# Side-chain requirements of a nanobody interface with RsfS

A tryptophan on a β-strand was the most distinctive residue of the site studied here, on the ribosomal silencing factor RsfS from an unclassified member of the Elusimicrobiota. Around it lay hydrophobic helix and strand residues and a largely polar loop. The binder was a 116-residue nanobody, numbered sequentially rather than by an antibody scheme. All structures and changes in binding described here were predicted by computation, not observed experimentally.

Target sequence: MENTTKKIAPITLAKEAARLFWGKKGKKIVVLNVHKLTTIADYIVIGTVESSVQMATVYDFIAAHFKQKGCFQIERQQTKVEQSPNWRIMDYGSVIVNIMTQPTREFYSLEKIWHKARKLTFR

Starting nanobody: QVQLVESGGGLVQPRGSLRLSCAASGFTISNAVISWYRQAPGKEREMVSTIIILIGWKNYSDSVKGRFTISRDNAKNTVYLHMNSLKPEDTAVYYCNAPNIAGDPWGQGTQVTVSS

The two are predicted to dock like this:
Amino acid sequence: MENTTKKIAPITLAKEAARLFWGKKGKKIVVLNVHKLTTIADYIVIGTVESSVQMATVYDFIAAHFKQKGCFQIERQQTKVEQSPNWRIMDYGSVIVNIMTQPTREFYSLEKIWHKARKLTFR
Amino acid sequence: QVQLVESGGGLVQPRGSLRLSCAASGFTISNAVISWYRQAPGKEREMVSTIIILIGWKNYSDSVKGRFTISRDNAKNTVYLHMNSLKPEDTAVYYCNAPNIAGDPWGQGTQVTVSS
């Protein structure tokens, strides 16, 4: 696959995603270093939204910001399909962002998946 | 149009095995979360297994750990539930669901019956 993320370190992308999430009033935002736990990504970002409107706002804000930096989600489908208002995943390769409502986050318990991952500060 | 279709259910003897399929159309499963649920008569629907396909992570309820295995075939756009060591308590309608896809799609279900 062509290189779509050139000069921005994965840790920087992860922390920027978290800060943008925070800026749109997201809650319980964590940045997890999963580099030693999986080969699929280096960082997982998880945050909680309280409404479908906030979900869309956070998603669009992160996507637009990264687009201006030349960072695009990895395209995995020929036909666009809208994601759920309860759980959206943004795949930037080395960084994967999960935007979830609180009930969905509790039900699927993503933090238990990554209980061994080191949490990073993102201020 | 987004759709999930389950298949592979049937009547099986205790300690038997079945493979259920969840075929997706209208979206690719490569960035989907796919969950299997089951519902026995008079009981609430319960989660059985979940796969987060993008990261290859799999989860199982305590009642099926060690007996059931979830897997995927991205080329066939299908998720499987391999059920081994079946017990009468596994009798239920099994559903698949994609909680991160718009509309929260569910299949119509496939009946699994384990005779005593």

In the starting model, this tryptophan, W87, met binder residues V33 in CDR1, I52 in CDR2, and P99 and N100 in CDR3. CDR2 also reached target I40, I96, I113 and W114, while the framework met target F107 and Y108. Each mutant was made from, and compared with, the parent sequence, meaning the best design up to that point.

## 1. W57→Q

The CDR2 edit W57→Q was predicted to be strongly deleterious. The tryptophan had rested against I113 on a target helix, and the mutant could not be placed reliably. A flexible, polar glutamine was probably a poor substitute for a broad ring on this hydrophobic side chain.

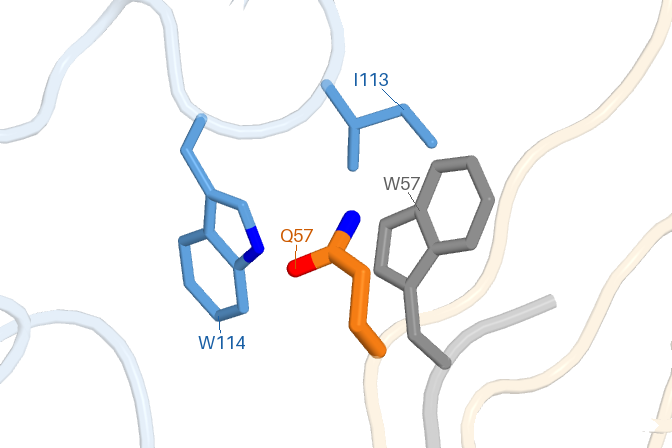
W57→Q beside target I113 and W114, with the old side chain gray, the new one orange and target residues blue. In every panel, a dashed line is a polar contact in that particular model; only those that persist from model to model count as bonds in the text.

## 2. N100→F

For N100→F in CDR3, the predicted effect was strongly negative. The asparagine had lain against target W87 and formed a main-chain hydrogen bond with target S84. No dependable pose emerged with phenylalanine, whose bulk may have disturbed the loop despite offering W87 an aromatic partner.

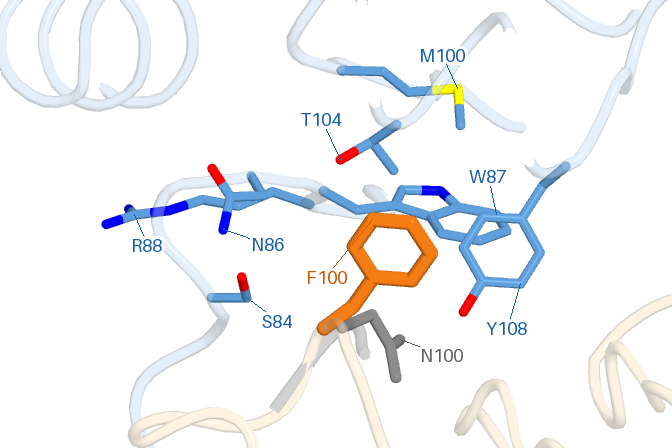
N100→F laid onto the parent's pose, near target S84, N86 and W87.

## 3. S30→V, I52→T and N100→H

Together, S30→V, I52→T and N100→H were predicted to be deleterious. In the parent sequence, S30 of CDR1 touched target R76, I52 met target W87 and L110, and N100 also adjoined W87. The mutant's placement was uncertain. Reduced hydrophobic surface at 52 or a ring at 100 could have contributed, but the edits could not be separated.

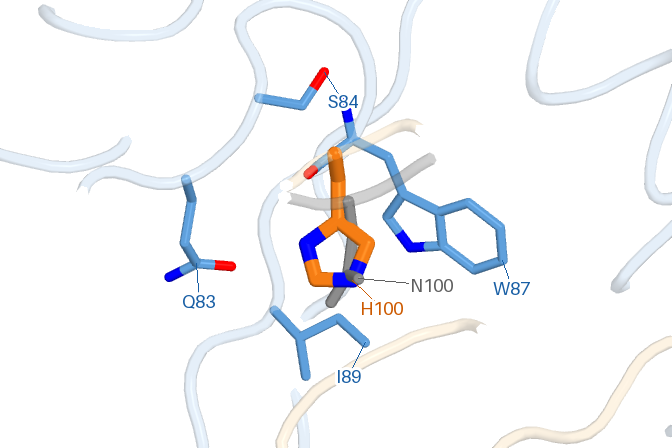
N100→H laid onto the parent's pose, near target Q83, S84, W87 and I89.

## 4. L54→F

L54→F in CDR2 had a negative predicted effect. Leucine had sat against D91 and I96 on the target's strands, and the mutant gave no trustworthy binding geometry. Since phenylalanine is also hydrophobic, its larger, flatter shape was the likelier difficulty.

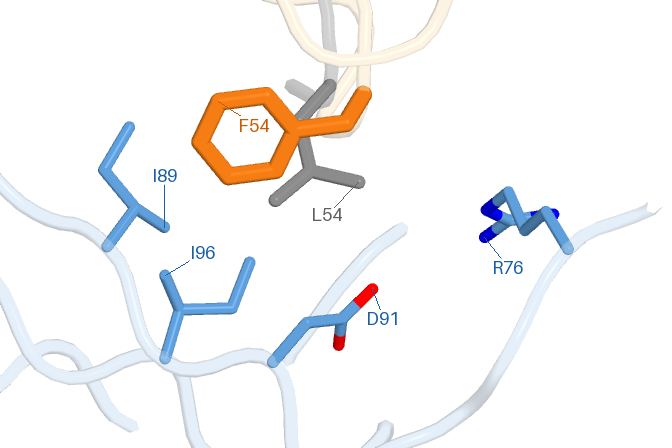
L54→F with target R76, I89, D91 and I96.

## 5. I55→Y

The neighbouring edit, I55→Y, was predicted to be beneficial. Isoleucine had contacted target I40 and W114. Tyrosine kept W114, exchanged I40 for the target strand residues I44 and I96, and hydrogen-bonded to target N98. Its ring appeared to suit the hydrophobic surroundings while delivering a hydroxyl to a polar partner. This mutant became the parent sequence.

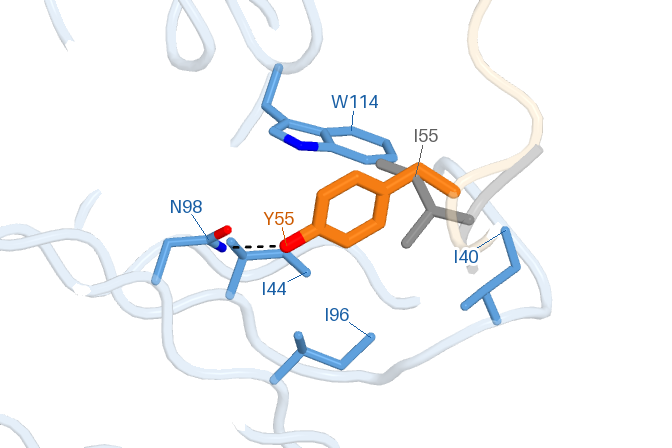
I55→Y among target I40, I44, I96, N98 and W114.

## 6. N100→P

With N100→P, the predicted effect was strongly negative. The parent's asparagine still lay against target W87, whereas the mutant had no well-defined pose. Proline restricts the backbone and lacks an amide hydrogen, so placing it directly after binder P99 may have distorted CDR3.

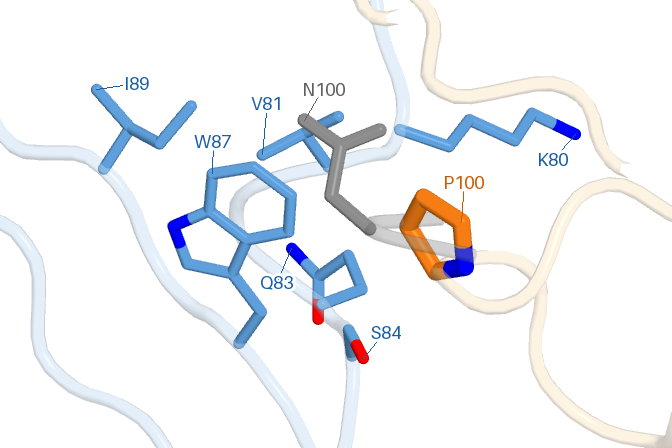
N100→P near target Q83, S84, W87 and I89.

## 7. V33→H

V33→H in CDR1 was predicted to be highly deleterious. Valine had supplied a compact nonpolar contact to target W87, and with histidine the complex could not be modelled confidently. A larger, more polar ring probably fitted poorly where several binder residues converged on the tryptophan.

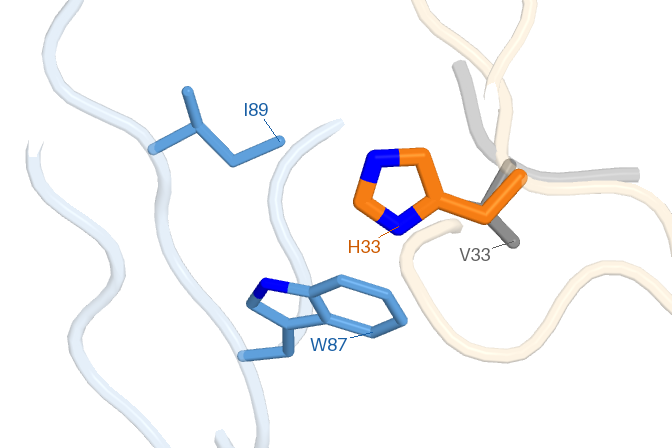
V33→H beside target W87 and I89.

## 8. T28→Y, G56→R and W57→Y

The combination of T28→Y, G56→R and W57→Y had a positive predicted effect. In CDR2, glycine had only grazed target I40, whereas arginine lay along it and hydrogen-bonded to target T39, a pairing suited to its long stem and polar tip. Y57 preserved an aromatic contact with target I113. In CDR1, Y28 still touched target Q77 but gave up threonine's backbone hydrogen bond to it and the contact with target Q78.

Elsewhere, binder Y55 settled against target N98, and binder I52 lost contact with target W87. The arginine offered a plausible explanation, although no edit was isolated. All three were carried forward.

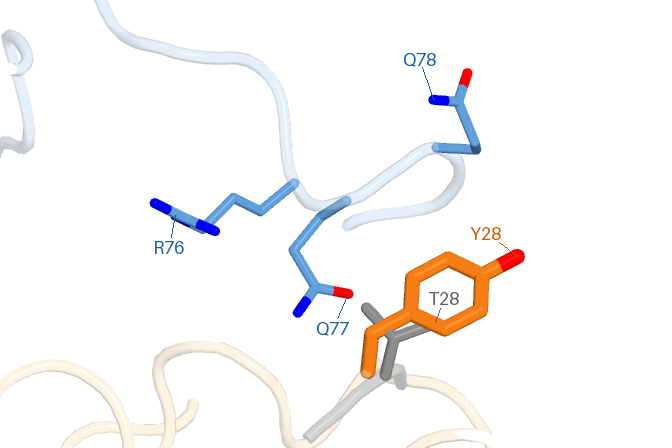
T28→Y beside target R76, Q77 and Q78.

## 9. L54→N

L54→N was predicted to be strongly deleterious. Asparagine formed a hydrogen bond to target D91 but lost leucine's packing against D91 and I96. Contacts between binder N31 and target R76, and between binder Y55 and target L110, also disappeared. The polar bond apparently could not replace a well-fitted hydrophobic side chain.

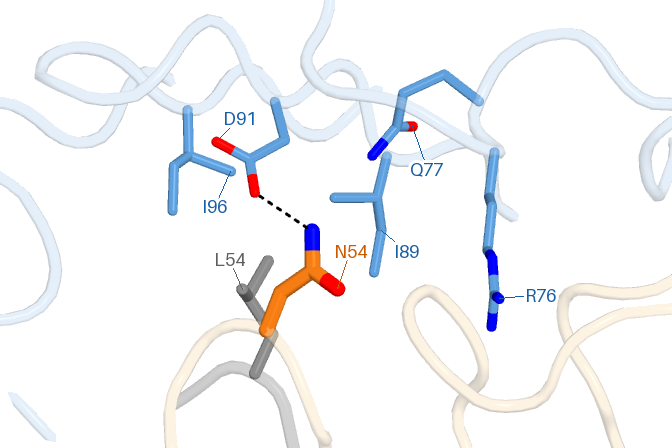
L54→N with target R76, I89, D91 and I96.

## 10. V33→F, Y57→M and P99→M

A strongly negative effect was predicted for V33→F, Y57→M and P99→M together. Y57 had covered target I113, V33 and P99 had both met target W87, and P99 had also engaged target S84 and Y108. No reliable pose remained. Crowding around W87 would be consistent with V33→H, but loss of the ring at 57 or of proline's rigidity could also have mattered.

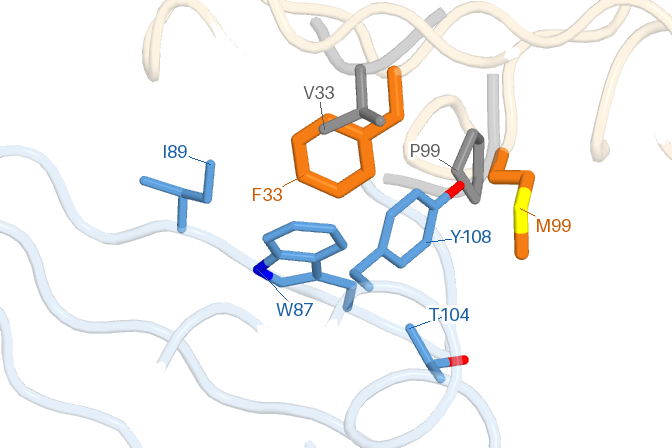
P99→M and V33→F near target W87, I89, T104 and Y108.

## 11. Y28→T, L54→A and Y55→V

The mutant carrying Y28→T, L54→A and Y55→V was predicted to be highly deleterious, and its position on the target was unresolved. Y28 had touched target Q77, while L54 and Y55 had covered a patch including target I44, I96, L110 and W114. Shortening both CDR2 side chains probably left this patch underfilled, and valine could not hydrogen-bond to target N98. The individual contributions remained unknown.

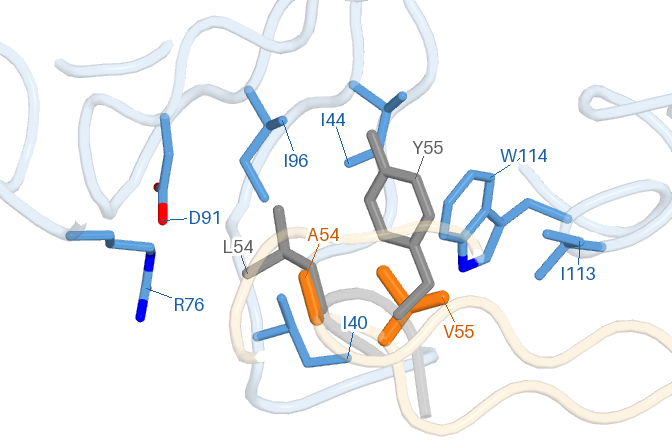
Y55→V and L54→A laid onto the parent's pose, near target I44, D91, I96 and W114.

## 12. Y28→S, P99→L and N100→D

For Y28→S, P99→L and N100→D, the joint predicted effect was strongly negative. The edits replaced the tyrosine at target Q77 and the CDR3 pair lying against target W87, and left no convincing pose. A loosened loop or a new negative charge beside the tryptophan may have been responsible, though neither was examined alone here.

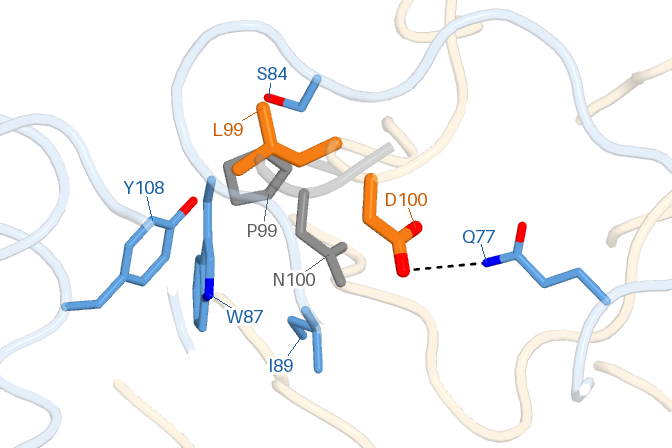
P99→L and N100→D near target S84, W87, I89 and Y108.

## 13. I101→A

I101→A in CDR3 was predicted to be beneficial. Both side chains only brushed target S84, so direct contacts did not explain the gain. However, binder I52 regained target W87, and binder D104 formed a hydrogen bond to target N86. Removing a bulky, little-used side chain may have let the loop settle. The edit was kept in the parent sequence.

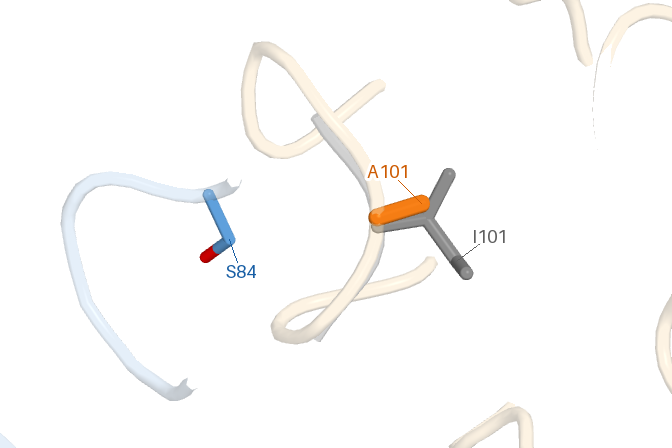
I101→A beside target S84.

## 14. Y28→L, V33→H and R56→V

Combining Y28→L, V33→H and R56→V gave a large negative predicted effect. The original residues had contacted target Q77, W87, and T39 and I40, respectively, and the mutant could not be positioned with confidence. V33→H had been strongly deleterious alone in the earlier prediction and might have sufficed, although valine at 56 also lacked arginine's hydrogen-bonding group.

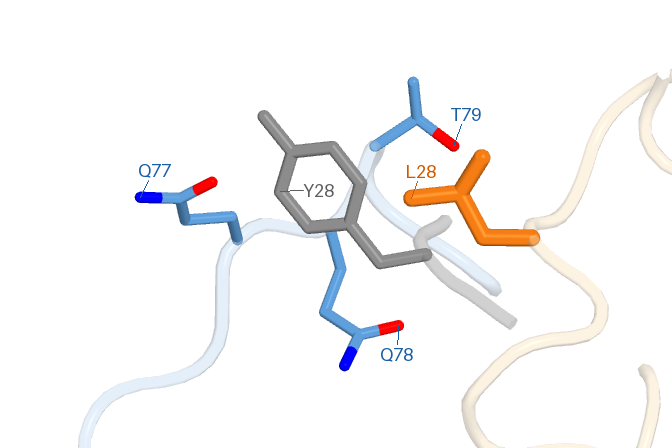
Y28→L beside target Q77, Q78 and T79.

## 15. P99→T

P99→T was predicted to be strongly deleterious. Threonine retained the backbone hydrogen bond to target S84 and the contacts with target W87 and Y108, and added a hydrogen bond to Y108. Binder V33 also gained target Y108, and binder D104 bonded to target S84. However, binder Y37 lost target F107, and binder L54 lost target D91. The local contacts did not account for so large a penalty, which may have reflected proline's role in shaping CDR3 and seating the nanobody.

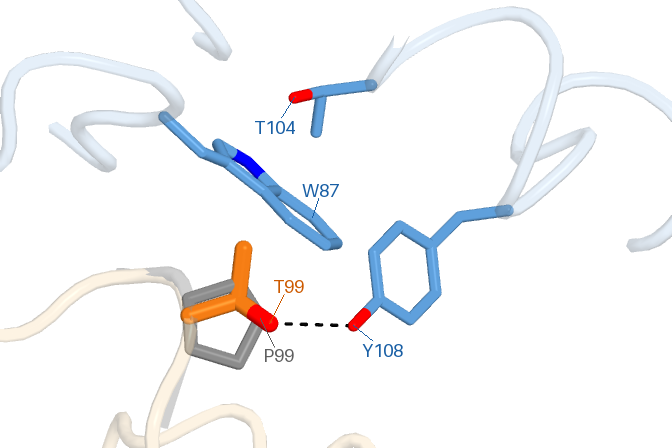
P99→T with target W87, T104 and Y108.

## 16. Y28→T

The reversion Y28→T was predicted to be neutral. Tyrosine's contact with target Q77 gave way to a marginal approach to target R76. This polar edge therefore seemed to contribute little, suggesting that the gain in mutant 8 had come from CDR2. The parent sequence retained Y28.

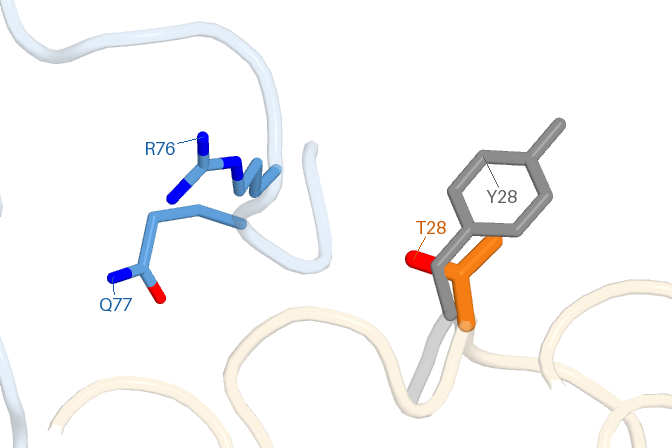
Y28→T beside target R76 and Q77.

## 17. F27→H, L54→M and P99→D

The predicted effect of F27→H, L54→M and P99→D was strongly negative. H27 skimmed the target loop around Q77 to V81, where F27 had made no stable contact. M54 kept target D91 and I96 and added I89. D99 touched and hydrogen-bonded to target Y108 but lost proline's contacts with target W87 and S84.

Binder V33 gained target Y108, while binder Y28, S35 and Y37 lost target Q77, Y108 and F107, respectively. The resemblance to P99→T made position 99 the likeliest cause, without excluding the others.

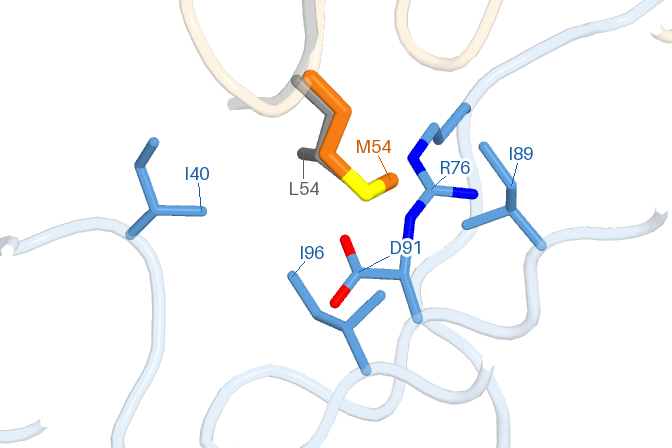
L54→M with target I40, I89, D91 and I96.

## 18. Y28→T, Y55→I and R56→G

Reverting Y28→T, Y55→I and R56→G together was predicted to be highly deleterious. I55 kept target W114 but lost I44, I96, L110 and the hydrogen bond to N98. G56 lost the bond to target T39 and scarcely reached I40, while T28 only grazed target Q77. Because Y28→T alone had been neutral, the penalty probably arose from the CDR2 pair.

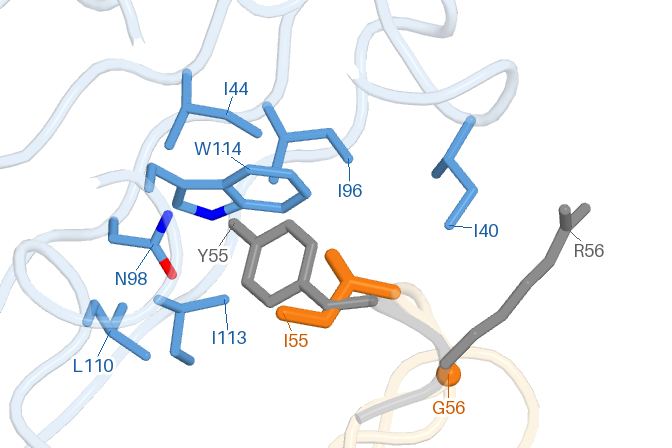
Y55→I and R56→G among target I40, I44, I96, N98, L110 and W114.

## The final design and the requirements of the site

The best design was mutant 13, which carried T28→Y, I55→Y, G56→R, W57→Y and I101→A. Its interface was modelled with confidence, and its predicted binding was far better than that of the starting nanobody.

Final sequence: QVQLVESGGGLVQPRGSLRLSCAASGFYISNAVISWYRQAPGKEREMVSTIIILYRYKNYSDSVKGRFTISRDNAKNTVYLHMNSLKPEDTAVYYCNAPNAAGDPWGQGTQVTVSS

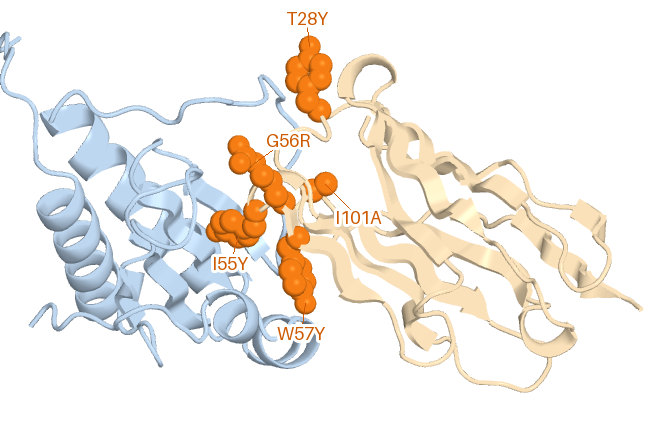
The final complex, with the target pale blue, the binder pale orange and the side chains that differ from the start as orange spheres.

Around target W87, the predictions favored compact binder side chains: valine at 33, proline at 99 and asparagine at 100, supported by isoleucine at 52. Alanine was preferred to isoleucine at 101. Binder S35, Y37, M47 and T50 engaged target F107 and Y108, but were never edited.

In CDR2, the predictions favored leucine at 54 against target D91 and I96, and tyrosine at 55 to cover the target's hydrophobic patch and bond to N98. An aromatic residue at 57 appeared to suit target I113, and arginine at 56 to suit target T39 and I40, although the arginine was never tested alone. Position 28 accepted either tyrosine or threonine.

The predictions argued against enlarging the side chains at 33 or 100, replacing P99 or placing a second proline after it, and putting polar amides at 54 or 57. A new hydrogen bond was favored when it came with good packing, as at 55, but not when hydrophobic contact or proline's rigidity was given up for it.